A tryptophan sits among the helices of this binding site, forming an oily patch with a phenylalanine and a methionine. It belongs to our target, a protein with an antitoxin Xre/MbcA/ParS-like toxin-binding domain, from an unclassified Pseudomonas.

The target sequence: MRQLEDTRKPKVLPAETFWREMAFYESGPGLWKAIHVGLSAVFFFRMATLLGLREGALAEMLSIKLSMRRRWSKSGQMSRTESDLLYRIAEVFRDSLSLFEGDVSSAIMWLRTPATALNQIQPAALLTTHVGINLVKAHIGRIEHGVVG

The starting binder, a nanobody: DVQLVESGGGSVQAGGSLRLSCAASGKTLRGYAYGWFRQAPGKEREGVAAGRGVDGSTYYADSVKGRFTVSLDNAENTVYLQMNSLKPEDTALYYCAAGRFFPGNLLAPEKYDYWGQGTQVTVSS

A model of the two together, with the target as the first chain:
């Protein structure tokens, strides 16, 4: 029987509370407007915090350059294109938490583990384009609900 | 958190078949590694068959490949071990185990957090 460390408990962030904890829109015209205006660096920081990651670790995972993060901090806002992509990346994190009943570390480790269904590519590596995001979201959907029909 | 209850063990003649079941409660096993381990008297516990729900991966000890099949029924939250062509060497106490997601070799018992009480399988000549 393996001995568990009593001082380290798994962080739990249920998928249904994700947007509440992010203090951000889940849907609707308010979301559209917020993306159009541009997300702030606070969005990225809060996402990293909820996932139990330092900002640098999250940036490395998502292939986001330090120069880009510095620009976000200096200007106060991301571009519309960056905001649109990052919001959809956040949706993938929320969906991944659903797979693991909110177990943050399991969801993150899964995203970094090559998946046979994705041609041995890490799901996180696909989050650089909307097409890749769609592939990961579809894969999560198939795992959660099985093949309909 | 996760409780695992094995059933289906028993005595069978060599060449026979048995199906072990492991009903899980507390958490759905879809996000877990799940597997079967066994321990014969005087031997160390060894991995037999294991899988990962999120990607469908399965791993088998060389001694049981082609004879044993592990599976997860998500709807019943139950892990099965179908054991065919049983040999006296398969006689052991069989344990069901579950662990939080980890990559790599699923037959490593130290990676598993939750264990059942075990069910005896005895194969007579």

All structures here are predictions, and every outcome is computed from the modelled interface rather than measured. Numbering runs sequentially along each chain, with no antibody scheme.

At the start, the binder's CDR1 loop meets target Ser98, Glu101 and Ile143. Val54 in CDR2 rests against target Phe100 and Trp110, while CDR3 contributes Arg100, Phe101 and Pro103.

What happens when CDR1 takes the mutation threonine 28 to arginine? The threonine lies against target Glu101, hydrogen bonding to it through both backbone and side chain. Predicted affinity is higher, and this variant becomes the working design. Arg28 keeps the packing and the backbone bond, the pose shifts, and binder Arg30 gains a salt bridge to target Glu144. A positive charge here probably suits the acidic surroundings.

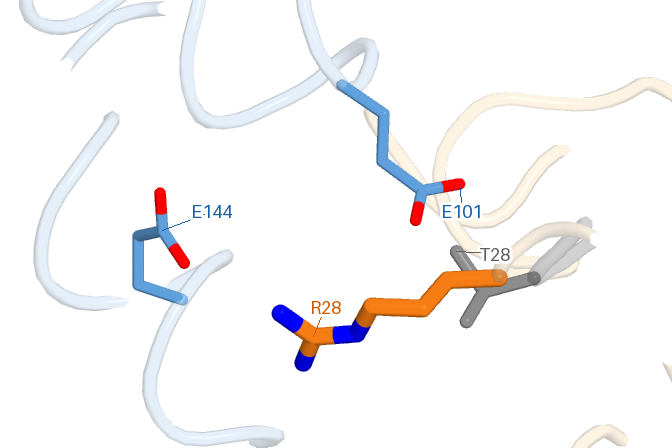
Threonine 28 to arginine, with the old side chain in gray, the new one in orange, and target Glu101 and Glu144 in blue. Throughout, dashed lines are the polar contacts of just the one model drawn; the text follows the consensus of the predictions, so the two can differ.

How about glycine 31 to valine in CDR1, together with phenylalanine 102 to isoleucine in CDR3? The glycine grazes target Leu99 and Phe100, and the phenylalanine just reaches target Met109. The pair has much lower predicted affinity. Val31 settles against Leu99 and Phe100, but Ile102 finds no lasting partner and binder Arg28 loses its hold on target Glu101. Added bulk at 31 may displace CDR1, though either mutation could be responsible.

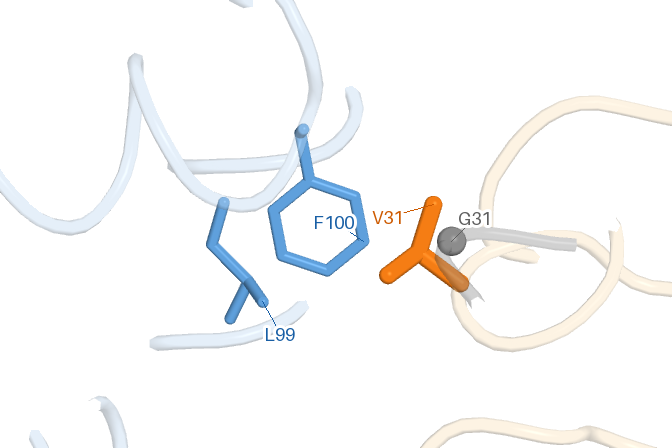
Glycine 31 to valine, beside target Leu99 and Phe100.

What if we revert arginine 28 to threonine and also change arginine 100 to leucine? Binder Arg28 contacts target Glu101, while Arg100 leans on target Pro10, forms a salt bridge with Asp103 and hydrogen bonds to Ser105. Predicted affinity comes out far lower, and the binder cannot be placed reliably. Leucine can make neither of Arg100's polar bonds, a plausible cost, but the reversion also undoes an earlier gain.

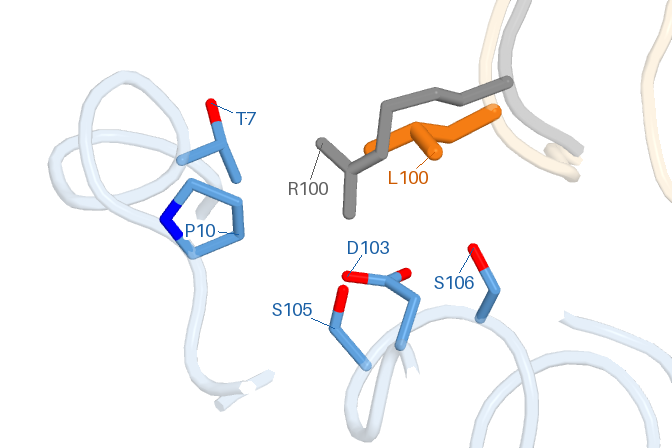
Arginine 100 to leucine, with target Thr7, Pro10, Asp103, Ser105 and Ser106.

What does arginine 28 to aspartate do? This reverses the charge of a side chain lying against target Glu101. The result is a much lower predicted affinity, with no dependable pose to inspect. Repulsion between the aspartate and that glutamate is a reasonable guess.

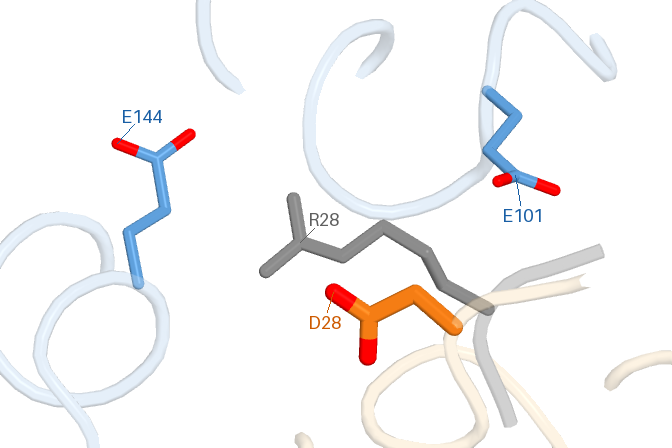
Arginine 28 to aspartate, near target Glu101 and Glu144.

How does CDR3 respond to phenylalanine 101 to histidine? The binder's ring nestles among target Phe100, Ser106, Met109, Trp110 and Thr113. Predicted affinity is sharply lower. Histidine still meets Phe100 and Met109 but loses the rest, suggesting that a smaller, more polar ring fills this largely hydrophobic pocket poorly.

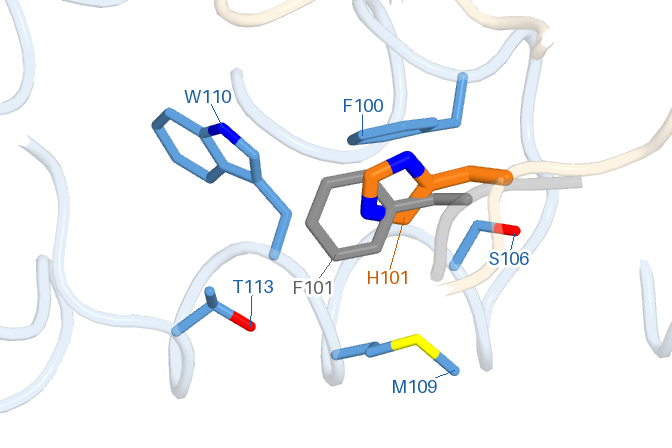
Phenylalanine 101 to histidine, among target Phe100, Ser106, Met109, Trp110 and Thr113.

What comes of glycine 31 to tryptophan? With no side chain, the glycine only skims target Leu99 and Phe100. This variant's predicted affinity is far lower than the working design's. Trp31 presses against target Leu99, Phe100, Glu101 and Ile143, and the backbone of binder Phe101 gains a hydrogen bond to target Ser106. But the pose moves, parting binder Arg28 from Glu101 and breaking the salt bridge from Arg30 to target Glu144. The big ring seems to gain its packing at the expense of more valuable contacts.

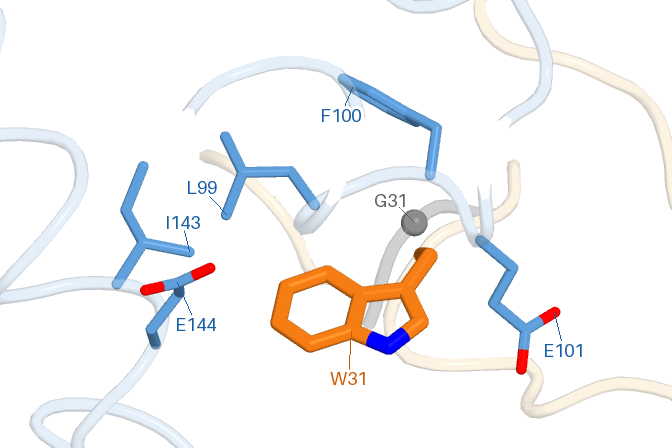
Glycine 31 to tryptophan, with target Leu99, Phe100, Glu101, Ile143 and Glu144.

And arginine 28 to tyrosine, paired with glycine 31 to isoleucine? The arginine holds target Glu101, and the glycine sits at the edge of target Leu99 and Phe100. Together they give lower predicted affinity. Ile31 packs against those hydrophobic residues, but Tyr28 makes no consistent contact and binder Arg30 loses its bridge to target Glu144. Lost charge, crowding or both could be at work.

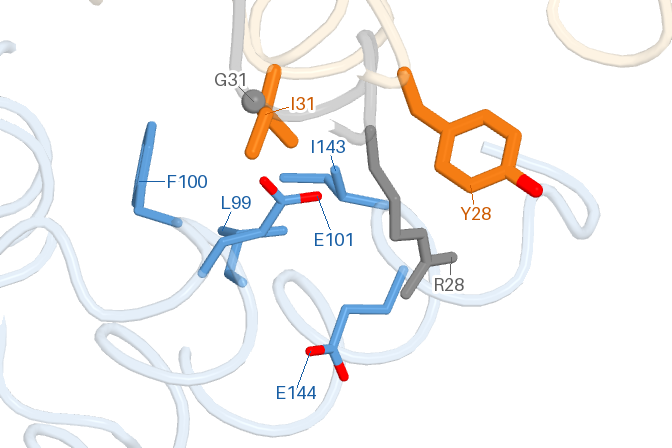
Glycine 31 to isoleucine and arginine 28 to tyrosine, with target Leu99, Phe100, Glu101, Ile143 and Glu144.

What about lysine 27 to histidine, also in CDR1? The lysine makes only glancing contact with target Glu101. Here predicted affinity is higher, so His27 joins Arg28 in the working design. The histidine both rests against Glu101 and hydrogen bonds to it. Its compact ring may position a polar group better than the long, flexible lysine does.

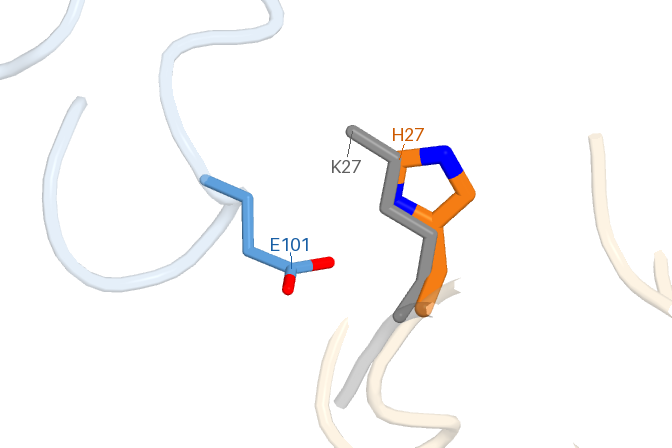
Lysine 27 to histidine, beside target Glu101.

Where does phenylalanine 101 to valine lead? The binder's phenylalanine spans the pocket around target Phe100, Met109 and Trp110. Predicted affinity ends up much lower, and no trustworthy pose emerges. Valine is hydrophobic too, so the pocket probably needs the reach and flat face of a ring as well.

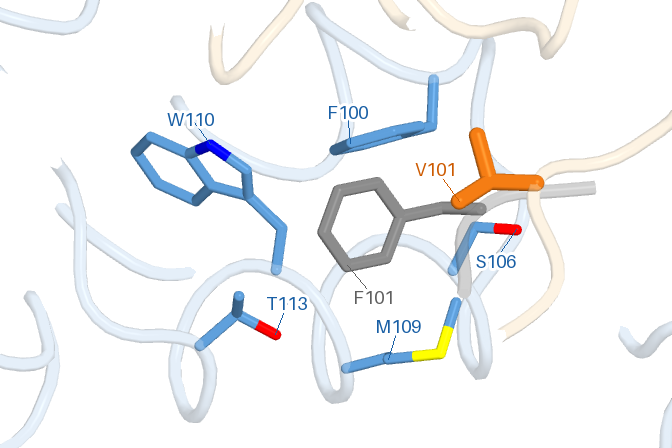
Phenylalanine 101 to valine, with target Phe100, Ser106, Met109, Trp110 and Thr113.

What is the effect of arginine 100 to proline? This CDR3 arginine touches target Pro10 and bonds with Asp103 and Ser105. The mutation leaves predicted affinity far lower. Proline only brushes target Asp103 and Ser106, although the backbone of binder Phe101 picks up a hydrogen bond to Ser106. Losing the arginine's polar bonds is the likely cost, and proline may also constrain the loop.

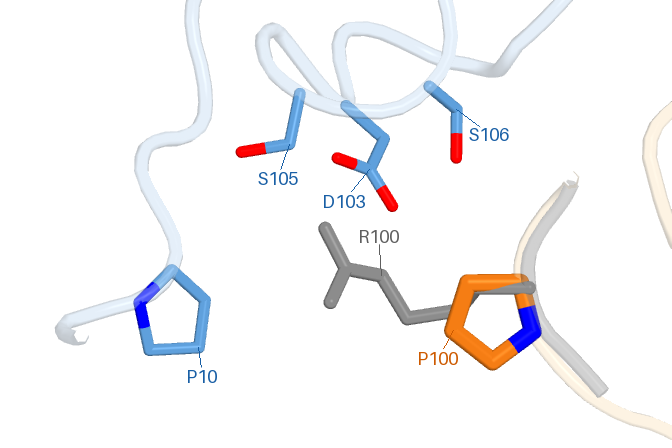
Arginine 100 to proline, near target Pro10, Asp103, Ser105 and Ser106.

How does histidine 27 to phenylalanine fare? The histidine lies against target Glu101 and shares a hydrogen bond with it. Much lower predicted affinity follows. Phe27 hardly reaches the glutamate and its side chain cannot form that bond, so histidine's polarity appears to matter more than simply having a ring.

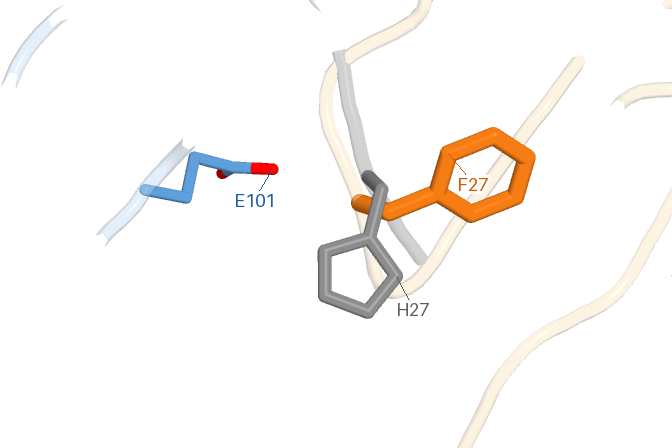
Histidine 27 to phenylalanine, next to target Glu101.

What happens with arginine 28 to glutamate? The arginine packs alongside target Glu101 and bonds to it through the binder's backbone. Predicted affinity is lower. Glu28 puts a negative charge close to Glu101, and binder Arg30 loses its salt bridge to target Glu144. This fits the repulsion suspected for aspartate, though the contacts do not explain why aspartate costs more.

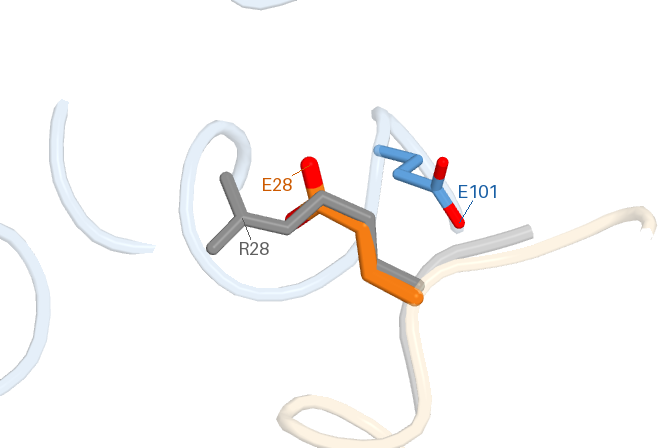
Arginine 28 to glutamate, beside target Glu101.

What if glycine 31 to aspartate comes with phenylalanine 101 to tyrosine? The glycine lightly touches target Leu99 and Phe100, and the phenylalanine occupies the pocket by target Trp110. For this combination predicted affinity is far lower, and the binder's placement is uncertain. Both mutations bring polar groups to hydrophobic surfaces, which may be the trouble, but their effects cannot be separated.

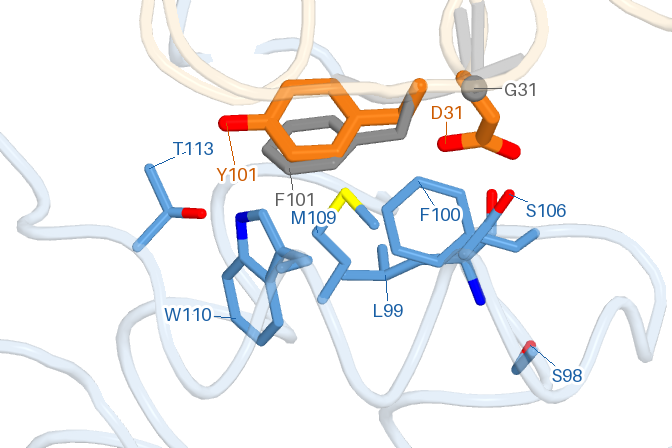
Phenylalanine 101 to tyrosine and glycine 31 to aspartate, laid onto the earlier design's pose, with target residues including Leu99, Phe100, Met109 and Trp110.

What about phenylalanine 101 to serine? The ring being replaced contacts target Phe100 and the helix carrying Ser106, Met109, Trp110 and Thr113. The variant has much lower predicted affinity and no convincing pose. Small, polar serine presumably leaves the pocket mostly empty.

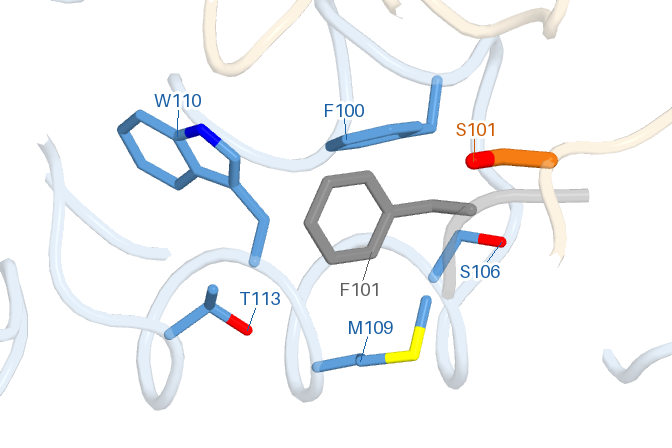
Phenylalanine 101 to serine, among target Phe100, Ser106, Met109, Trp110 and Thr113.

How do arginine 30 to leucine in CDR1 and glycine 56 to serine in CDR2 play out together? In the working design, Arg30 hydrogen bonds to the backbone of target Ile143 and pairs with Glu144, while Gly56 grazes target Val148. Predicted affinity is higher, and both mutations are kept. Leu30 packs against Ile143, and Ser56 has no stable contact with the target. In the resulting model, binder Arg28 forms a salt bridge with Glu144. Leucine may therefore add hydrophobic packing without leaving that glutamate unpaired, but neither mutation is tested alone.

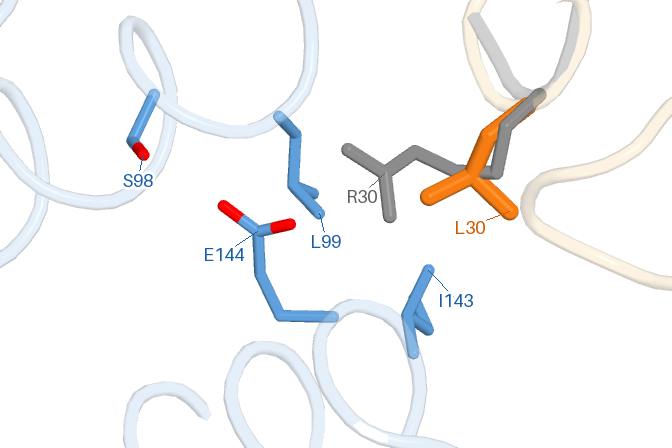
Arginine 30 to leucine, with target Ser98, Leu99, Ile143 and Glu144.

That variant is the best overall, with a confidently modelled interface and much higher predicted affinity than the start. It carries lysine 27 to histidine, threonine 28 to arginine, arginine 30 to leucine and glycine 56 to serine.

Its sequence: DVQLVESGGGSVQAGGSLRLSCAASGHRLLGYAYGWFRQAPGKEREGVAAGRGVDSSTYYADSVKGRFTVSLDNAENTVYLQMNSLKPEDTALYYCAAGRFFPGNLLAPEKYDYWGQGTQVTVSS

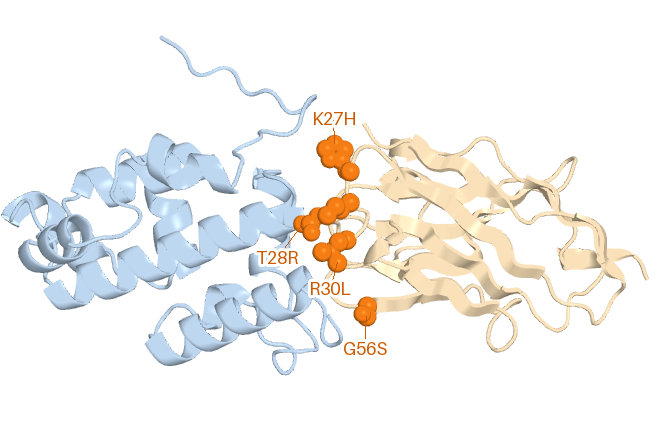
The whole final complex, with the target in pale blue, the binder in pale orange and the side chains that differ from the start as orange spheres.

So what does this target want from a binder? In CDR3, the predictions favor phenylalanine at 101 to fill the pocket by target Trp110, with binder Val54 and Pro103 packing nearby, and arginine at 100 to engage target Asp103 and Ser105. In CDR1, they favor a hydrogen-bonding histidine at 27 and a positive arginine at 28, both against target Glu101, with the arginine also reaching target Glu144 and the backbone of Ser98. Leucine at 30 appears to suit target Ile143, though it is seen only alongside serine at 56.

The predictions argue against acids at binder position 28, a nonpolar ring at 27, giving up the arginine at 100, and smaller or more polar side chains at 101. They also favor leaving glycine at 31: every variant that adds packing there loses polar contacts elsewhere in CDR1 and has lower predicted affinity.